The target is a carrier domain-containing protein from Ereboglobus, possibly a single domain of it: MSPQQPDTNPSEKLSRYEPEVREAYARYCETGDVDAVQIVIIAMVREHLPKPSDAPITDEQKLVEDLGYDSLAVAEVVFAIEDTFGLRIETSEIMQISTVGSLKEFIAKKLGPKNE

The starting antibody Fv, numbered sequentially along each chain, is: VH: EVQLQQSGPELVKPGASVKISCKASGYIFINFAINWMKQSPEKSLEWIGEIDSGDGETTDNQKFKAKATLTVDKSSSTAYMQLKSLTSEDSAVYYCARTTFRYWGQGTSVTVSS VL: DIVLTQSPASLAVSLGQRATISCRASESFNNELIQRLQWYQQKPGQPPKVLIYAASILMSGVPARFSGSGSGTDFSLNIHPVEEDDIAMYFCQQDESSPITFGGGTKLEIK

Here is the predicted structure of the unmutated complex.
Amino acid sequence: MSPQQPDTNPSEKLSRYEPEVREAYARYCETGDVDAVQIVIIAMVREHLPKPSDAPITDEQKLVEDLGYDSLAVAEVVFAIEDTFGLRIETSEIMQISTVGSLKEFIAKKLGPKNE
Amino acid sequence: EVQLQQSGPELVKPGASVKISCKASGYIFINFAINWMKQSPEKSLEWIGEIDSGDGETTDNQKFKAKATLTVDKSSSTAYMQLKSLTSEDSAVYYCARTTFRYWGQGTSVTVSS
Amino acid sequence: DIVLTQSPASLAVSLGQRATISCRASESFNNELIQRLQWYQQKPGQPPKVLIYAASILMSGVPARFSGSGSGTDFSLNIHPVEEDDIAMYFCQQDESSPITFGGGTKLEIK
Repeated sequence: MSPQQPDTNPSEKLSRYEPEVREAYARYCETGDVDAVQIVIIAMVREHLPKPSDAPITDEQKLVEDLGYDSLAVAEVVFAIEDTFGLRIETSEIMQISTVGSLKEFIAKKLGPKNE
Repeated sequence: EVQLQQSGPELVKPGASVKISCKASGYIFINFAINWMKQSPEKSLEWIGEIDSGDGETTDNQKFKAKATLTVDKSSSTAYMQLKSLTSEDSAVYYCARTTFRYWGQGTSVTVSS
Repeated sequence: DIVLTQSPASLAVSLGQRATISCRASESFNNELIQRLQWYQQKPGQPPKVLIYAASILMSGVPARFSGSGSGTDFSLNIHPVEEDDIAMYFCQQDESSPITFGGGTKLEIK
């Protein structure tokens, strides 16, 4: 009998997101596909924009200066990431993340070794 | 639904050891760290440490480093905390919780009778 | 270690009135963007339940009569209007730096 526990809530957790995002999260949960996480991270960054927008989000954009993140938005997105992916993001690490690309890279690094 | 089910109450003698289990269900165990807390009747909650369920690496509160050993069994999705050299000061309720502390176990009462 | 000092230790409030619980940190939180201070409710025989994270952000499903404020070293939890269901212990907690620490708790009672 397998002790494995399927993630009974992956699609429910992200139910307000587009199907592509939910499928990417499920793929990460099933296989550890860290590249799929990038899709989820971009969706979370968009969800927490202080001024909602459908404009493309690029790796070069700065969270504060370009996307308008204030302290509330930063706290919300950090908590959402921690709660979704089981991470702990230290205050000193948050201060080093300035762009969408650096956020994606940071999260990918944090998640990469867990499947070994 | 995410659940953390802890092992039952322990009544133990001074000097003994006890191993408390925390069985996870409803999520992918290796994706989330498990934290352990102590709550004694006259004290607030104290954080004992955190264990990464994927690689078994721990971050320990130095106060509890000699007292508590944290482990995981990935095949059973279960985290464990062993408390050794028990004294009456170790009598408390112990909790496991998943990062980010949204989900907690029901608590395990440990009573050290002297 | 960051020591969190709560006051008062015990508080009795009439139904419908305001309860205010204070939490003071021994060191100022350094991150101007995020104040990693949480508030928990604990009823007898139950584990703690998180109400507020990042000093002021309400957890999903928590009634709007709970609110949090503060930064640096001084934080507060406000409950208005107080309801009978709010009889509990309340704790602040920080994960700004390791080790994670909790406040000593405040018991809320109804007059």

Every structure and binding outcome here comes from computation, not measurement.

We begin with heavy T99->H, in CDR-H3, where threonine only grazes the target's loop residues G86 and L87. The outcome is a predicted gain in binding. Histidine hydrogen-bonds to the backbone of target L87 and to R88, against which it also rests. The longer polar side chain probably bridges a gap that threonine leaves open, and this becomes the running best.

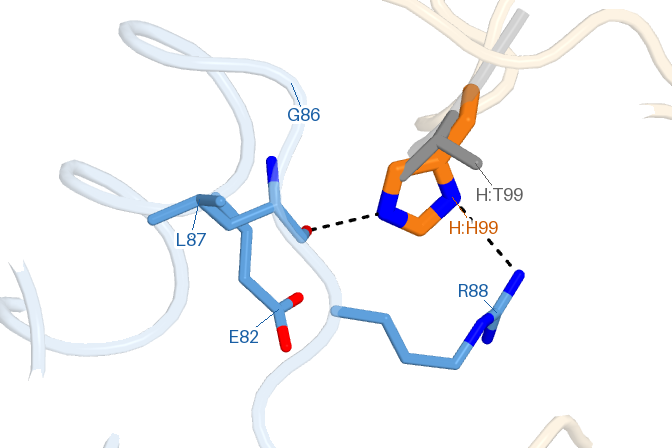
Heavy T99->H beside target E82, G86, L87 and R88, with the old side chain gray, the new one orange and the target blue. Throughout, dashed lines are the polar contacts of just the one model drawn; a bond that most other predictions lack is treated as absent in the text.

Step two is heavy Y27->N + heavy I30->R + heavy R102->N + light A54->I. The first two residues merely brush the target's ends, heavy R102 forms a salt bridge with target D83, and light A54 lies against target F79. The prediction places this below the running best. Heavy R30 reaches target Y28 and C29, but the pose shifts, heavy F32 leaves target F85 and G86, and the salt bridge becomes a neutral hydrogen bond. We cannot single out a cause.

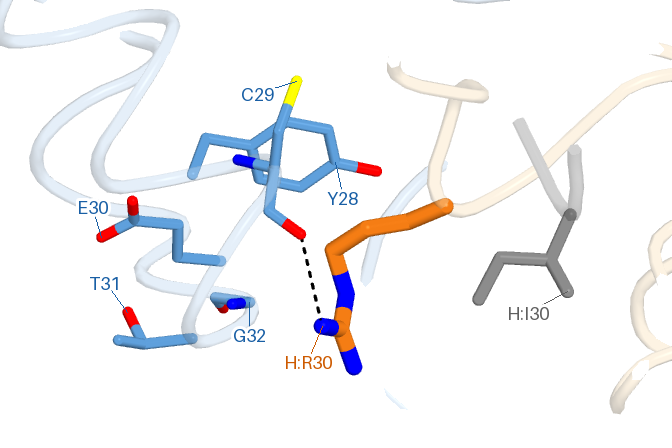
Heavy I30->R near target Y28, C29 and G32, with the old binder laid onto the new pose.

Next is light R36->H, in CDR-L1. This arginine leans on target F79 and pairs with E82, though it also sits near the positive R88. With histidine in place, the binder is expected to bind far worse. The new side chain scarcely reaches target I89 and T91, and probably lacks the length and charge to pair with E82.

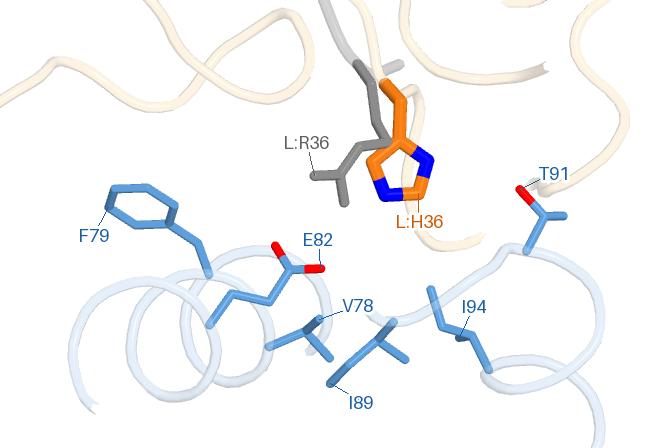
Light R36->H among target F79, E82, I89 and T91.

Step four, light R36->N, replaces the same partner of target F79 and E82. The outcome is a large predicted loss. Asparagine makes no lasting contact. Both replacements remove the like charge near target R88, so the salt bridge seems to be worth more than that repulsion costs. Arginine stays.

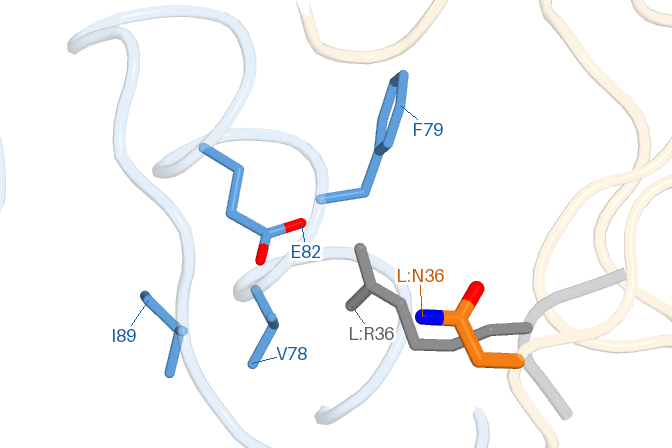
Light R36->N facing target V78, F79, E82 and I89.

Now take light E96->S, in CDR-L3, where glutamate just skims target T91. The model puts this level with the running best. Serine has no stable contact, which suggests that glutamate contributes little at this stage. We leave the running best unchanged.

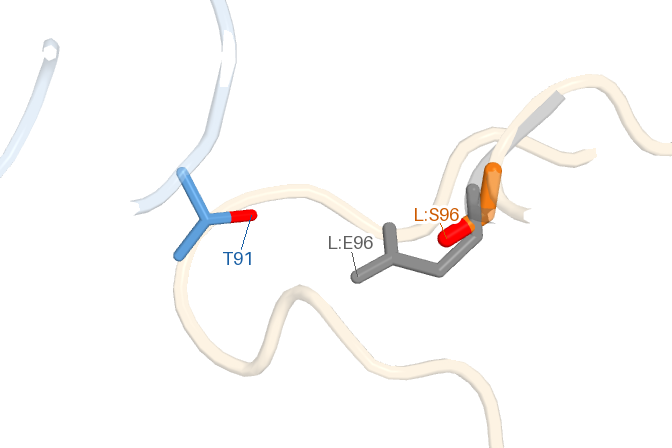
Light E96->S beside target T91.

Step six is heavy N31->R, in CDR-H1, where asparagine lightly touches target Y28, F85, G86 and K114. In the model, the binder plausibly binds better. Arginine settles against target Y28, probably because its long chain and flat tip suit an aromatic ring. We carry it forward.

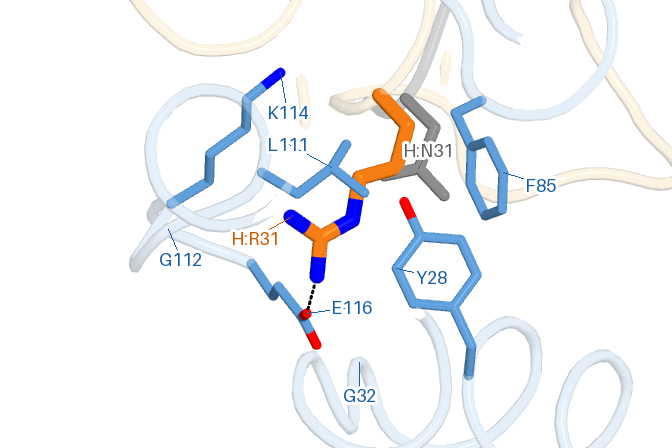
Heavy N31->R near target Y28, F85 and K114.

Step seven is heavy F32->Y + light I34->L + light I57->V + light I100->F. Heavy F32 covers target T84 to G86, light I34 and I57 line the target helix between L72 and F79, and light I100 has no regular partner. The outcome is a predicted gain, and all four are kept. In a shifted pose, heavy Y32 hydrogen-bonds to the backbone of target D83 and T84, light F100 lies against target R88, and light L34 and V57 stay on the helix. Heavy R98 also pairs with target D83. Tyrosine's hydroxyl may suit the backbone at the helix end, but the credit belongs to the group.

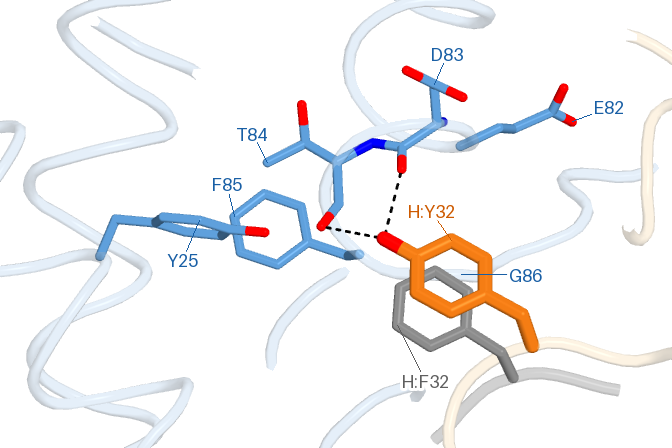
Heavy F32->Y beside target D83, T84, F85 and G86.

We move to CDR-L2 for light S56->L + light M59->L, where neither residue currently holds a contact. The computed result lies above the running best. Light L56 meets target S71 and L72, and light L59 meets target F79. Together they probably bury more of the helix's nonpolar surface, and both are carried forward.

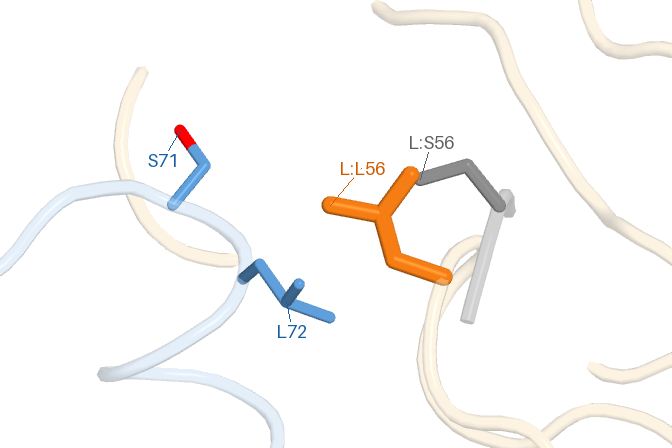
Light S56->L next to target S71 and L72.

Step nine is heavy I28->R + heavy F101->M + light Y53->F + light V57->I. Heavy I28 rests on target C29, and heavy F101 grazes target R88. Light Y53, in the framework, touches target F79 and hydrogen-bonds to E82, while light V57 sits on target A75 and E76. The binder is now expected to bind worse. Heavy R28 bonds to the backbone of target C29, and both light substitutions cover more helix, but heavy M101 finds no partner and light F53 cannot bond to target E82. These contacts give no clear explanation.

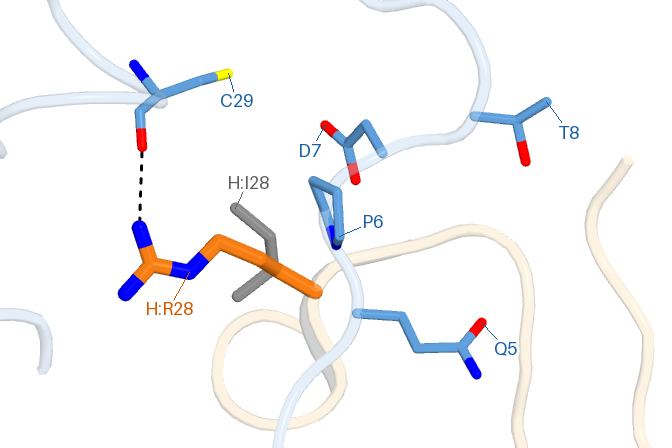
Heavy I28->R near target P6 and C29.

Step ten is heavy Y32->K + light A54->Y + light L56->V + light V57->W. Heavy Y32 holds the target's helix end, from D83 to G86. Light A54 brushes target A75, light L56 covers target S71 and L72, and light V57 meets target A75 and E76. The outcome is a large predicted loss. The new aromatics spread over the helix and heavy K32 pairs with target E12, but tyrosine's packing is gone, light V56 hardly reaches target L72, and heavy H99 loses its bond to the backbone of target L87. The added bulk apparently cannot replace the earlier fit.

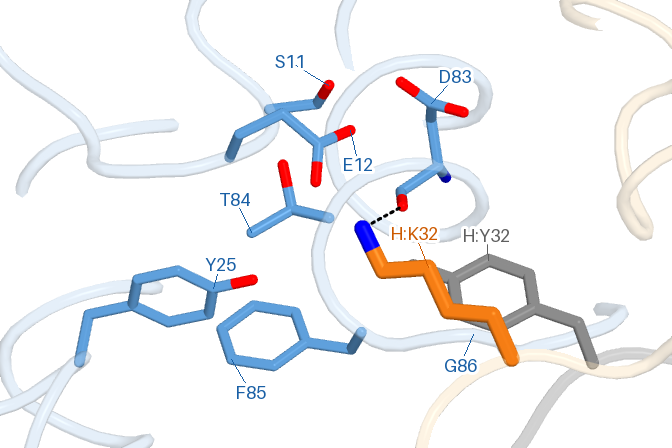
Heavy Y32->K with target E12 and D83 to G86.

Then comes light Y53->N + light A54->L. The tyrosine contacts target F79 and E82, while the alanine is barely within reach of A75. The prediction is level with the running best, which we retain. Light N53 keeps target F79 but loses the bond to E82, and light L54 lies across target A75, V78 and F79. Extra packing may offset the missing bond, or that bond may matter little.

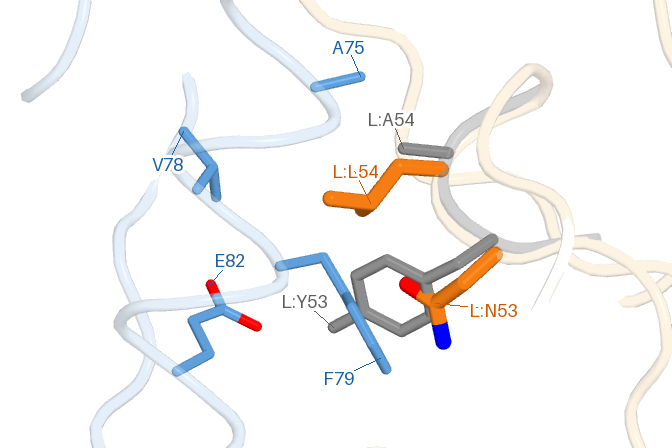
Light Y53->N + light A54->L against target A75, V78, F79 and E82.

Step twelve is heavy S53->P + heavy R102->Q + light E32->P + light S98->Y. Neither serine engages the target, heavy R102 touches target F79 and pairs with D83, and the backbone of light E32 bonds to target S71. The modelled binder plausibly binds about the same, so nothing is kept. Heavy Q102 still meets target F79 and hydrogen-bonds to D83, while the other new residues make faint contact at most. A neutral donor may be enough at heavy 102.

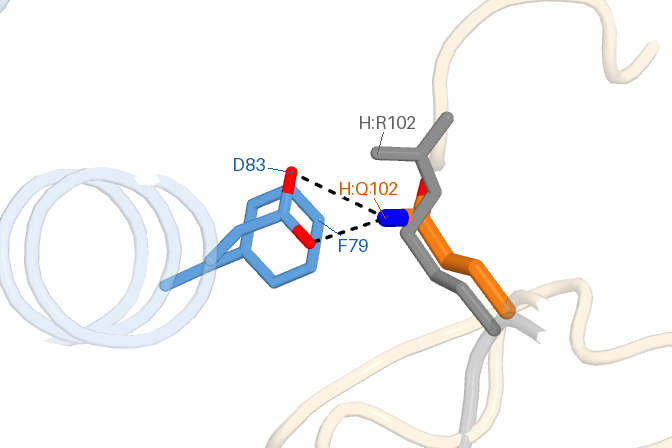
Heavy R102->Q beside target F79 and D83.

Now consider heavy G26->A + heavy R31->H. Glycine has no partner, while arginine by now both rests on target Y28 and bonds to its backbone. The outcome is no real change in predicted binding, and the running best stands. Alanine adds no contact, and histidine keeps the packing without the bond, hinting that covering target Y28 matters more than charge.

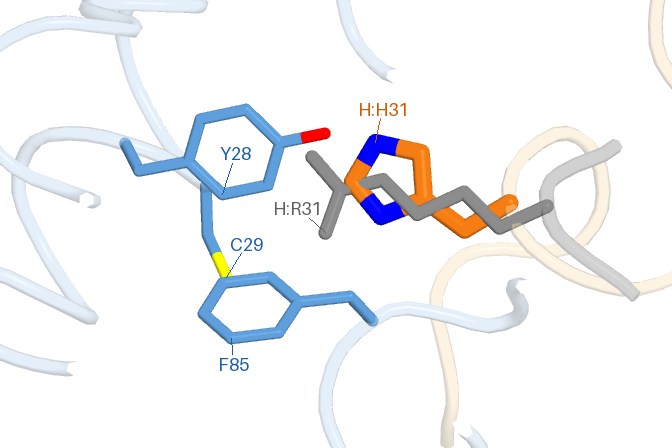
Heavy R31->H near target Y28, C29 and F85.

Step fourteen is heavy R31->L + heavy Y32->S, replacing the partners of target Y28 and of the helix end. The model places this far below the running best. Leucine still covers target Y28 and adds L111 and K114, but serine holds only G86. Losing tyrosine's ring and its bonds to target D83 and T84 is the likelier cause, though it is not isolated.

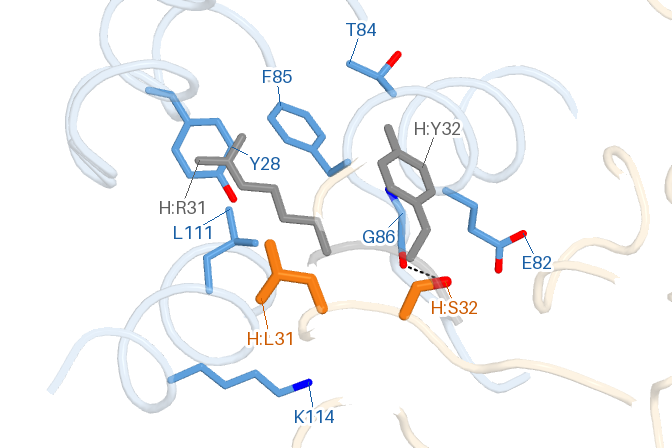
Heavy R31->L + heavy Y32->S among target Y28, T84, F85, G86, L111 and K114.

Step fifteen is heavy Y27->Q + heavy I28->L + heavy T100->L + light R36->S. Heavy Y27 has no partner, heavy I28 touches target C29, and heavy T100 sits on target F79, E82 and D83, bonding to D83. Light R36 pairs with target E82 and now also reaches I89 and T91. This binder is expected to bind far worse. The pose moves, heavy L28 loses target C29, heavy L100 loses target D83, and light S36 only skims target T91. Given steps three and four, the missing arginine is a strong suspect.

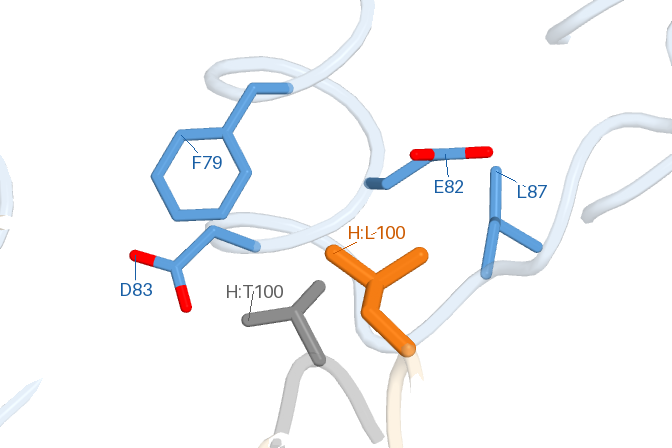
Heavy T100->L beside target F79, E82, D83 and L87.

The overall best is the design from step eight, predicted to bind far better than the start, with a confidently modelled interface. It carries heavy N31->R + F32->Y + T99->H and light I34->L + S56->L + I57->V + M59->L + I100->F.

Its sequence is: VH: EVQLQQSGPELVKPGASVKISCKASGYIFIRYAINWMKQSPEKSLEWIGEIDSGDGETTDNQKFKAKATLTVDKSSSTAYMQLKSLTSEDSAVYYCARHTFRYWGQGTSVTVSS VL: DIVLTQSPASLAVSLGQRATISCRASESFNNELLQRLQWYQQKPGQPPKVLIYAALVLLSGVPARFSGSGSGTDFSLNIHPVEEDDIAMYFCQQDESSPFTFGGGTKLEIK

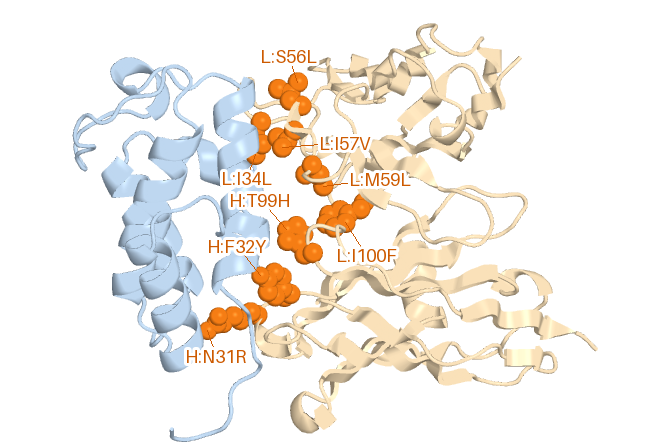
The final complex, with the target pale blue, the binder pale orange and the side chains that differ from the start as orange spheres.

So what does this target want? The predictions favor nonpolar cover along its helix from L72 to F79, supplied by leucines at light 34, 56 and 59 and valine at light 57. They favor positive or hydrogen-bonding partners for its acidic E82 and D83, above all arginine at light 36, supported by heavy R98, T100 and R102. In the following loop, target L87 and R88 suit histidine at heavy 99, and R88 also meets light D95 and F100. Tyrosine at heavy 32 fits the helix end, while arginine or histidine at heavy 31 can cover target Y28.

The predictions argue against shortening light R36 and, less directly, against giving up the ring at heavy 32. They also warn against assuming that bigger side chains will help, since several designs gain contacts and still fall in predicted binding.